# Editing a minibinder against a bacterial nucleic acid-binding protein

The target was a bacterial nucleic acid-binding protein, or possibly one domain of it.

Target sequence: MACYYIDSSALVKRYVVEQGTSWIHSLCDTADDHTIYVVRTSAVEIVAALFRRARMGSLSPADAQAQAAQFKNDMRHDYEIIEVTENLVATAMALCERRRVRGYDAVQLAAALELHTMRTAFGLTPLTLVCADAELNAAAAAEGLAVDDPSMHA

Starting binder: MRTREERKRLRRAIFRIEMRFLDRYGAETIRRAAGDKDGKLDRIIDDALRDFERDADSPDMREALAYLRERRARS

Predicted structure:
């Protein structure tokens, strides 16, 4: 049984066919008993990513609507959602001070890092950050997180 | 032996405890306590678990708290 925090850059691959989609599906398959963590703000990022692709013509409007509906269902039923609290924001601000990350990426990293801190404190299975952004992966590794890039899995 | 549904409920309850812990103390407090050699992290965790056990409102939460105590004792 494995634990994954899936950042928005990787999570979008569940809903749009691109490099890494098959591997992301295998992580999210409920038959494998994996736990998937996301942060609440990922909901906005995924919906925005789907409709941006529709406006650019790489996804039909009907397909974007269908995938957004599936994503909303997954948020209700499949994912454990980390809420954005004052403490999380403080962690994200501190990450911006010490790492090369954009503010939005710092919220993703803070969520993963806070959960990792708790799991380590309780002696629970460590989590892996699943992320397709090289700069964010470098920051995560510097903070001591295991990372896995879906672009390396086809 | 736990079924797949029982394991899922346990994981969700553990997640809720983790989030309550983070909300109460913050990750920085936890990291600093983990760096101290004097058992401060253990005291913080024990105090929090006692509070959460007192306030537990479901069998799933009580099971998750017992599981976390067992994991701490084995580590």
């Amino acid at each position: 049984m494995a634990c994954y925090y899936i950042d928005s850059s990787a999570l979008v691959k569940r809903y749009v066919v691109e490099q890494g989609t098959s591997w992301i599906h295998s992580l999210c398959d409920t038959a494998d008993d994996h736990t998937i963590y996301v942060v609440r703000t990922s909901a906005v990022e995924i919906v925005a990513a789907l409709f941006r692709r529709a406006r650019m013509g790489s996804l039909s409007p009907a397909d974007a609507q269908a995938q957004a509906a599936q994503f909303k269902n997954d948020m209700r039923h499949d994912y454990e959602i980390i809420e954005v609290t004052e403490n999380l924001v403080a962690t994200a601000m501190a990450l911006c001070e010490r790492r090369r990350v954009r503010g939005y990426d710092a919220v993703q990293l803070a969520a993963a890092l806070e959960l990792h801190t708790m799991r380590t404190a309780f002696g629970l299975t460590p989590l892996t950050l699943v992320c397709a952004d090289a700069e964010l992966n470098a920051a995560a590794a510097a903070e001591g997180l295991a990372v896995d890039d879906p672009s390396m899995h086809a | 032996m736990r079924t797949r549904e029982e394991r899922k409920r346990l994981r969700r309850a553990i997640f809720r405890i983790e989030m309550r812990f983070l909300d109460r103390y913050g990750a920085e407090t936890i990291r600093r306590a983990a760096g101290d050699k004097d058992g401060k992290l253990d005291r913080i965790i024990d105090d929090a678990l006692r509070d959460f056990e007192r306030d537990a409102d479901s069998p799933d939460m009580r099971e998750a708290l017992a599981y976390l105590r067992e994991r701490r004792a084995r580590s």

Every structure and binding effect described here was computed, so each is a plausible estimate and none is a measurement.

## Round 1: S75A

S75A changed the binder's C-terminal serine, which had no lasting contact with the target. Predicted affinity was similar to that of the starting design, which remained the template. Ala75 also made no stable contact, so the missing hydroxyl probably had no job at the interface.

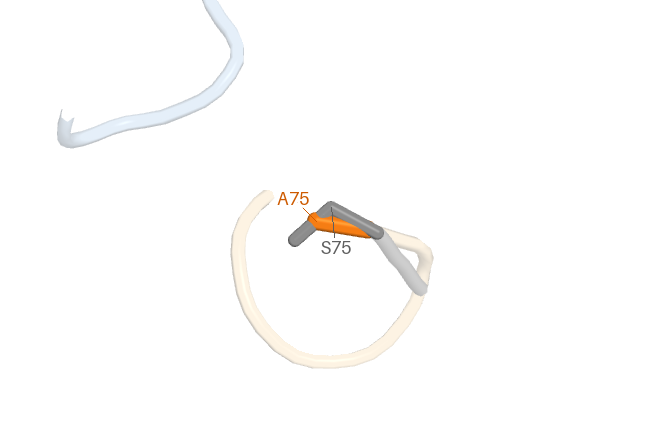
S75A, with no target residue near enough to draw; close-ups show old side chains in gray, new ones in orange and target residues in blue. Here and below, any dashes link polar atoms that lie close in one sampled model; a bond that most other predictions lack is treated as absent in the text.

## Round 2: D23Q

D23Q replaced a helix 1 aspartate whose backbone hydrogen-bonded to the target's Asn87. Introduced into the template, it produced no net change in predicted binding and was not kept. Gln23 only grazed Asn87, suggesting that neither the bond nor the negative charge contributed much.

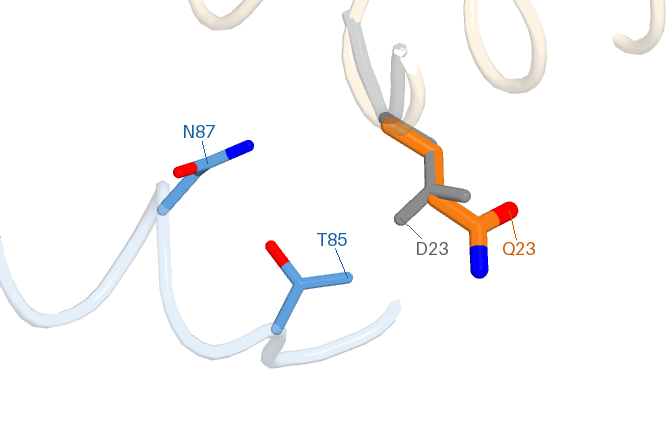
D23Q beside target Thr85 and Asn87.

## Round 3: R4T

Near the start of helix 1, R4T removed an arginine that lay against the target's Thr30 and hydrogen-bonded to it. The modelled binder held the target about as firmly, and the template stood. Thr4 rested on target Asp32, which also formed a salt bridge with the binder's Lys8. This polar edge seemed able to trade one set of contacts for another.

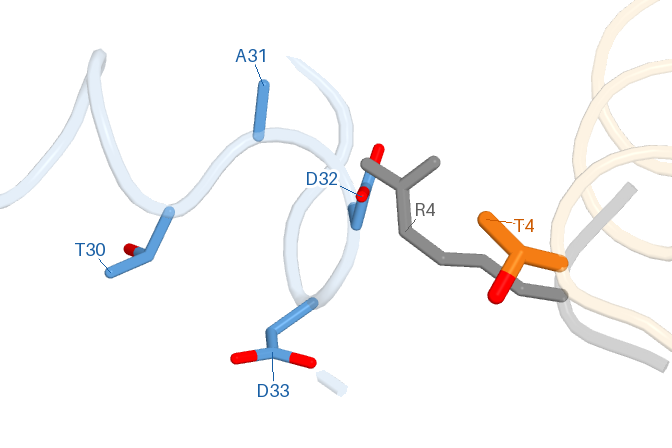
R4T with target Thr30, Ala31, Asp32 and Asp33.

## Round 4: F21Q

F21Q put an amide in place of a helix 1 ring that sat against the target's Met118 and Phe122. Predicted affinity fell below the template's, and the edit was dropped. Gln21 still reached Met118 but lost Phe122, while the binder's Arg71 and Arg72 lost contacts nearby. A flexible polar side chain was probably a poor cover for this hydrophobic surface.

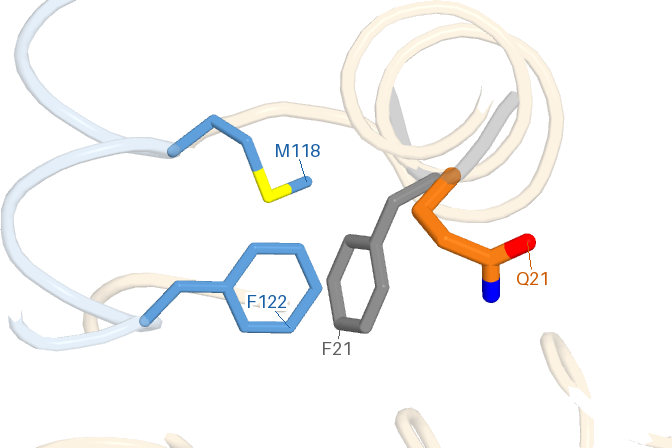
F21Q next to target Met118 and Phe122.

## Round 5: F21Y

F21Y added a hydroxyl to the same ring over target Met118 and Phe122. It left predicted binding essentially unchanged, so the template kept Phe21. Tyr21 preserved both contacts. Set beside glutamine, this suggested that the site accepted a polar tip as long as the aromatic face remained.

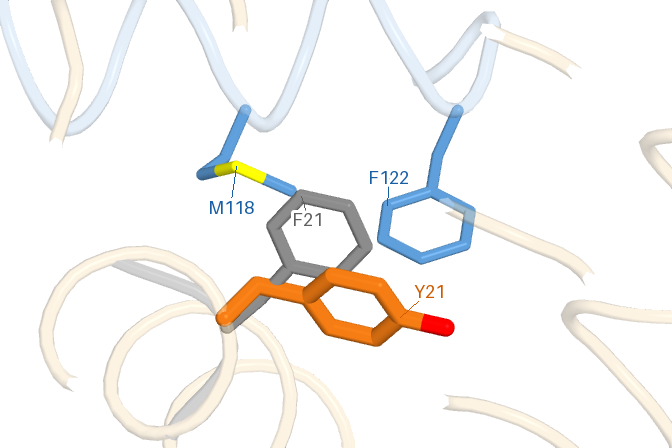
F21Y against target Met118 and Phe122.

## Round 6: I14E

I14E placed a charge in helix 1, where isoleucine had only brushed the target's Leu124. The binder was predicted to hold on about as firmly, and the edit was not adopted. Glu14 now lay against Leu124, as did the binder's Tyr67. Presumably the position was peripheral enough for glutamate to offer its methylenes while keeping its charge in water.

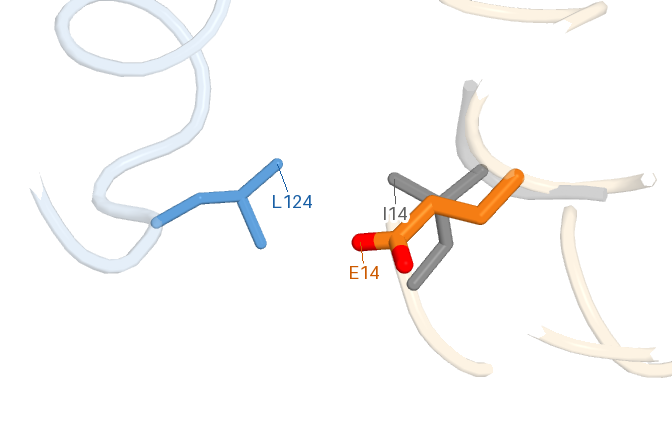
I14E near target Leu124.

## Round 7: F21M and L49R

F21M exchanged the ring on target Met118 and Phe122 for a flexible thioether, and L49R replaced a helix 3 leucine at the fringe of Phe122. The variant's computed affinity was lower, and both edits were discarded. Met21 retained both partners, but Arg49 found no stable one, and the binder's Ile30 and Arg31 lost contacts with target Thr117. Either losing the ring or putting a charge beside the hydrophobic patch could have been responsible.

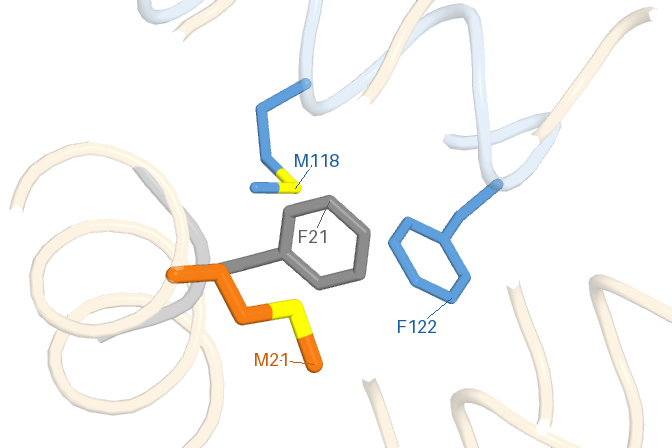
F21M with target Met118 and Phe122.

## Round 8: I30P

In helix 2, I30P substituted proline for an isoleucine resting on the target's Thr117 and Met118. This produced a loss in predicted binding, and the template was retained. Pro30 did not engage the target, and helix 1 contacts changed too, with the binder's Arg12 losing its salt bridge to target Glu80. Proline likely both removed useful packing and strained the helix, since it cannot donate a backbone hydrogen bond.

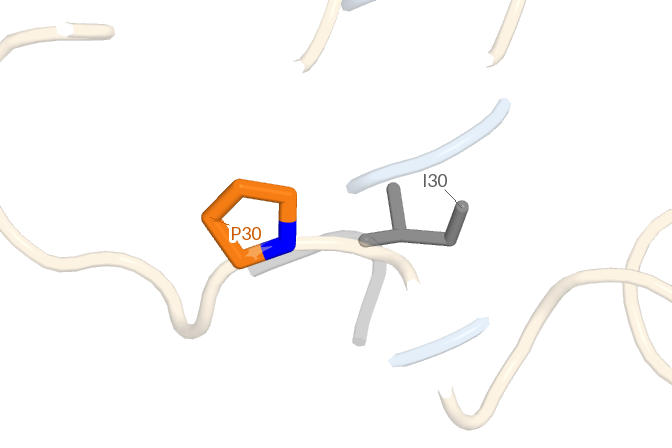
I30P, with the old binder laid onto the new pose and no target residue close enough to draw.

## Round 9: D23G

D23G removed the side chain from the residue whose backbone bonded to target Asn87. The modelled binder held the target about as firmly, and Asp23 stayed. Like glutamine, Gly23 made only glancing contact with Asn87. With both a longer side chain and none at all tolerated, this position appeared to matter little.

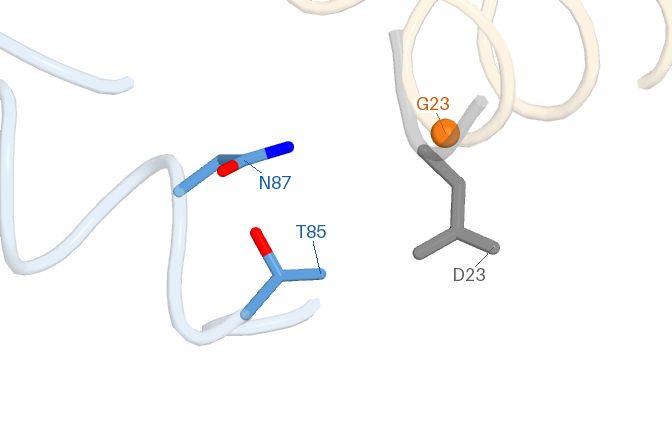
D23G beside target Thr85 and Asn87.

## Round 10: R71V

R71V shortened a helix 4 arginine that hydrogen-bonded to the backbone of target Gly123 and leaned on Leu124. Predicted affinity was similar, leaving the template as it was. Val71 gave up the bond but nestled against both residues, so nonpolar contact with this loop may have been an adequate substitute.

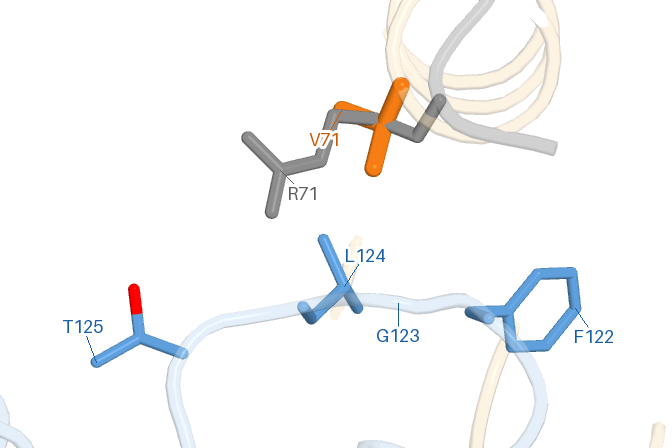
R71V by target Phe122, Gly123, Leu124 and Thr125.

## Round 11: E18Q

E18Q neutralized a helix 1 glutamate that touched the target's Met118 and formed a salt bridge with its Arg119. It brought no net change in computed binding and was set aside. Gln18 stayed against Met118 and hydrogen-bonded to its backbone. The salt bridge seemed dispensable, perhaps because stripping water from a carboxylate cost about as much as the pairing returned.

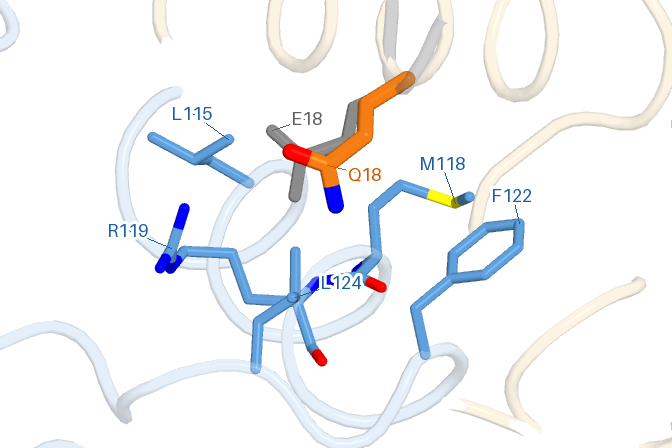
E18Q among target Leu115, Met118, Arg119, Phe122 and Leu124.

## Round 12: I45L

I45L moved the branch point of a helix 3 side chain that sat on target Ala121 and Phe122. With it, the binder was predicted to hold the target more firmly, and this became the new template. Leu45 kept the same partners. The binder's Leu41 gained contact with Ala121, but it had also done so in variants that were no better, so the contacts did not explain the gain. Leucine may simply have fitted more closely or favored the helix.

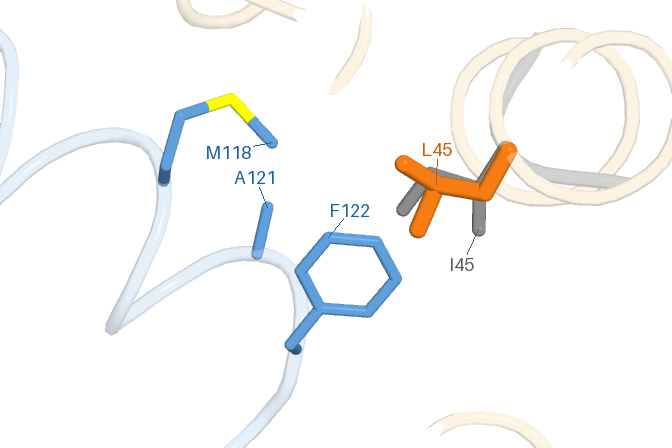
I45L with target Met118, Ala121 and Phe122.

## Round 13: L22W and R31Q

L22W enlarged a helix 1 leucine that lay on target Glu114 and Met118, its backbone bonded to Asn87. R31Q replaced a helix 2 arginine that touched and hydrogen-bonded to target Thr117. Predicted affinity was far lower than the template's, and neither edit was kept. Trp22 retained the old contacts, added packing on Asn87 and hydrogen-bonded to Glu114, whereas Gln31 lost hold of the target. The indole may have crowded the site despite its extra contacts, though the two effects could not be separated.

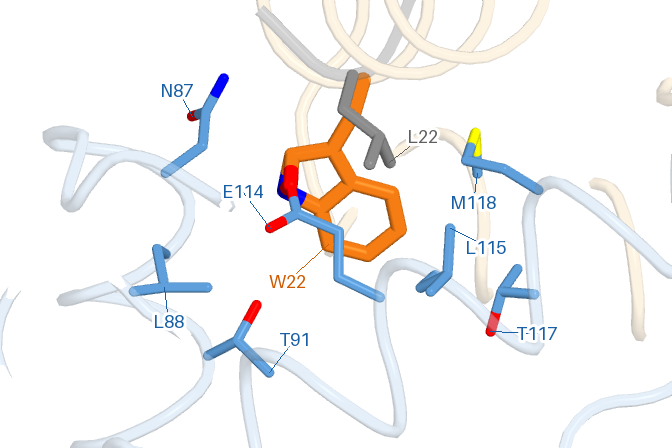
L22W among target Asn87, Leu88, Thr91, Glu114, Leu115, Thr117 and Met118.

## Round 14: L45D and R71K

L45D put a carboxylate where leucine covered target Ala121 and Phe122, and R71K replaced the arginine bonded to the backbone of target Gly123. Together they produced a large loss in predicted binding, and the template stood. Neither new residue made a lasting contact. The binder shifted on the target, and its Phe21 came off Met118. Since position 71 had tolerated valine, the likelier cause was aspartate facing a hydrophobic patch, although it was not tested alone.

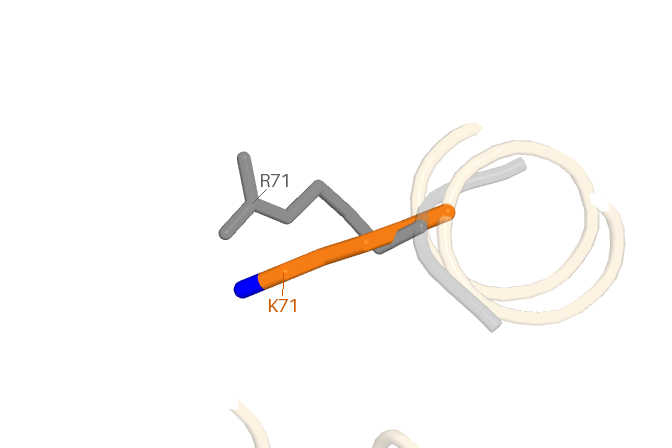
R71K, with the old binder superposed on the new pose and no target residue within drawing range.

## Round 15: F15L and E18F

In helix 1, F15L trimmed a ring that contacted target Tyr37, Glu80, Ile81, Ile82 and Leu115, while E18F replaced the glutamate at target Met118 and Arg119. The modelled binder held the target more firmly, and both edits joined Leu45 in the template. Leu15 kept Tyr37, Glu80 and Ile82. Phe18 spread across Leu115, Met118, Arg119, Phe122 and Leu124, and the binder's Arg31 gained a salt bridge to target Glu143. Burying this largely nonpolar surface plausibly outweighed the lost bridge to Arg119, but the smaller residue at 15 may have helped make room, so the credit belonged to the pair.

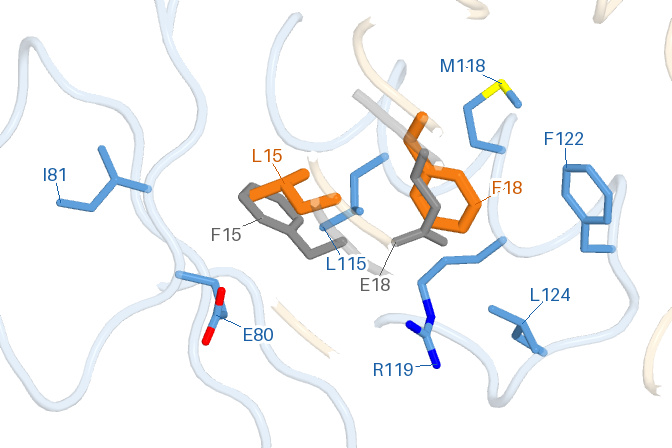
F15L and E18F with target Glu80, Ile81, Leu115, Met118, Arg119, Phe122 and Leu124.

## Round 16: A27I and R31Q

In helix 2, A27I enlarged an alanine touching target Glu114. R31Q removed an arginine that lay on target Leu113 and Thr117 and paired with Glu143, but also sat near the like-charged Arg98. Predicted affinity was similar, and neither edit was carried forward. Ile27 reached Thr91, Leu113, Glu114 and Thr117, while Gln31 only skimmed the surface. Added packing and relief of repulsion may have offset the lost salt bridge. Tolerance of Gln31 here also cast more suspicion on Trp22 in round 13, although the backgrounds differed.

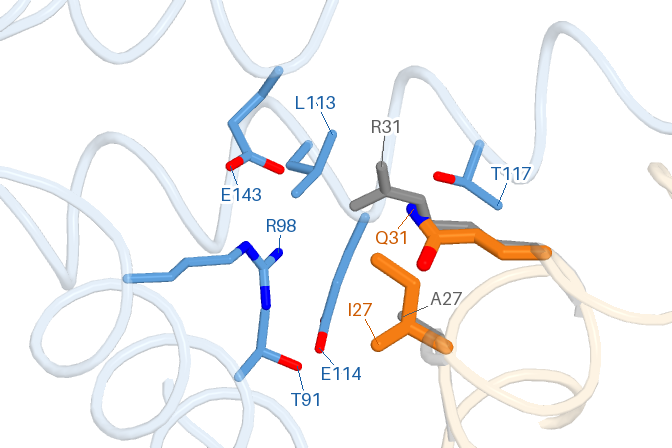
A27I and R31Q near target Thr91, Arg98, Leu113, Glu114, Thr117 and Glu143.

## Round 17: L15Q

L15Q introduced an amide where the binder's leucine contacted target Tyr37, Glu80 and Ile82. It produced no net change in predicted binding, and Leu15 stayed. Gln15 made only faint contact with Tyr37 and Ile82, while the binder's arginines reshuffled their salt bridges, with Arg12 regaining target Glu80. Either those changes compensated, or position 15 carried little weight once Phe18 was present.

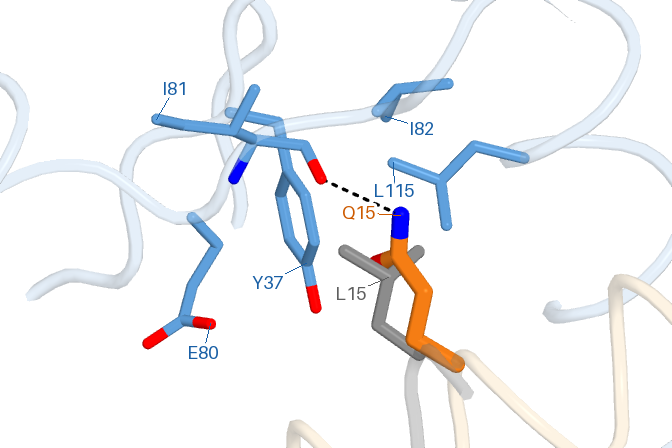
L15Q with target Tyr37, Glu80, Ile81, Ile82 and Leu115.

## What the predictions favor

The best design overall came from round 15 and carried F15L, E18F and I45L. It was predicted to bind far better than the starting design, with a confidently modelled interface.

Final binder: MRTREERKRLRRAILRIFMRFLDRYGAETIRRAAGDKDGKLDRILDDALRDFERDADSPDMREALAYLRERRARS

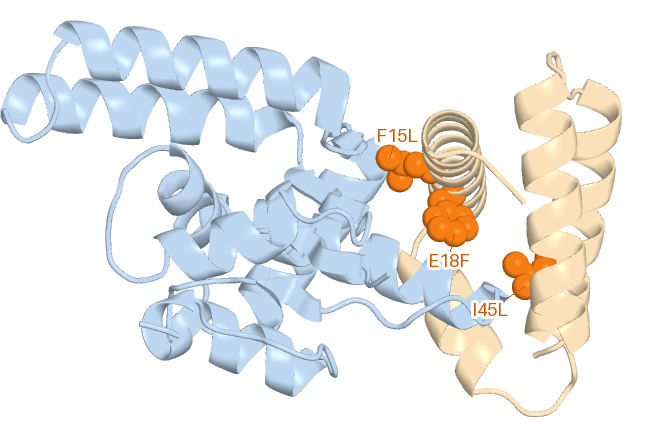
The final complex, with the target pale blue, the binder pale orange and side chains that differ from the start as orange spheres.

The predictions favored hydrophobic coverage of the target's Met118, Ala121, Phe122 and Leu124. On the binder, that meant phenylalanine at 18, together with leucine at 15, an aromatic ring at 21 and leucine at 45. Leu22 and Ile30 extended this packing toward target Glu114 and Thr117 and were best left alone.

The rim was more forgiving. The binder's Arg7 and Arg11 paired with target Asp33 but were never edited, while positions 4, 14, 23, 71 and 75 accepted substitutions without a predicted benefit, as did 15 once Phe18 was in place.

The predictions argued against glutamine at 21 and proline at 30. Methionine at 21, tryptophan at 22 and charges at 45 or 49 were also suspect, though each appeared only alongside another edit. Overall, well-fitted nonpolar side chains around target Met118 and Phe122 seemed to matter more than additional polar contacts at the edge.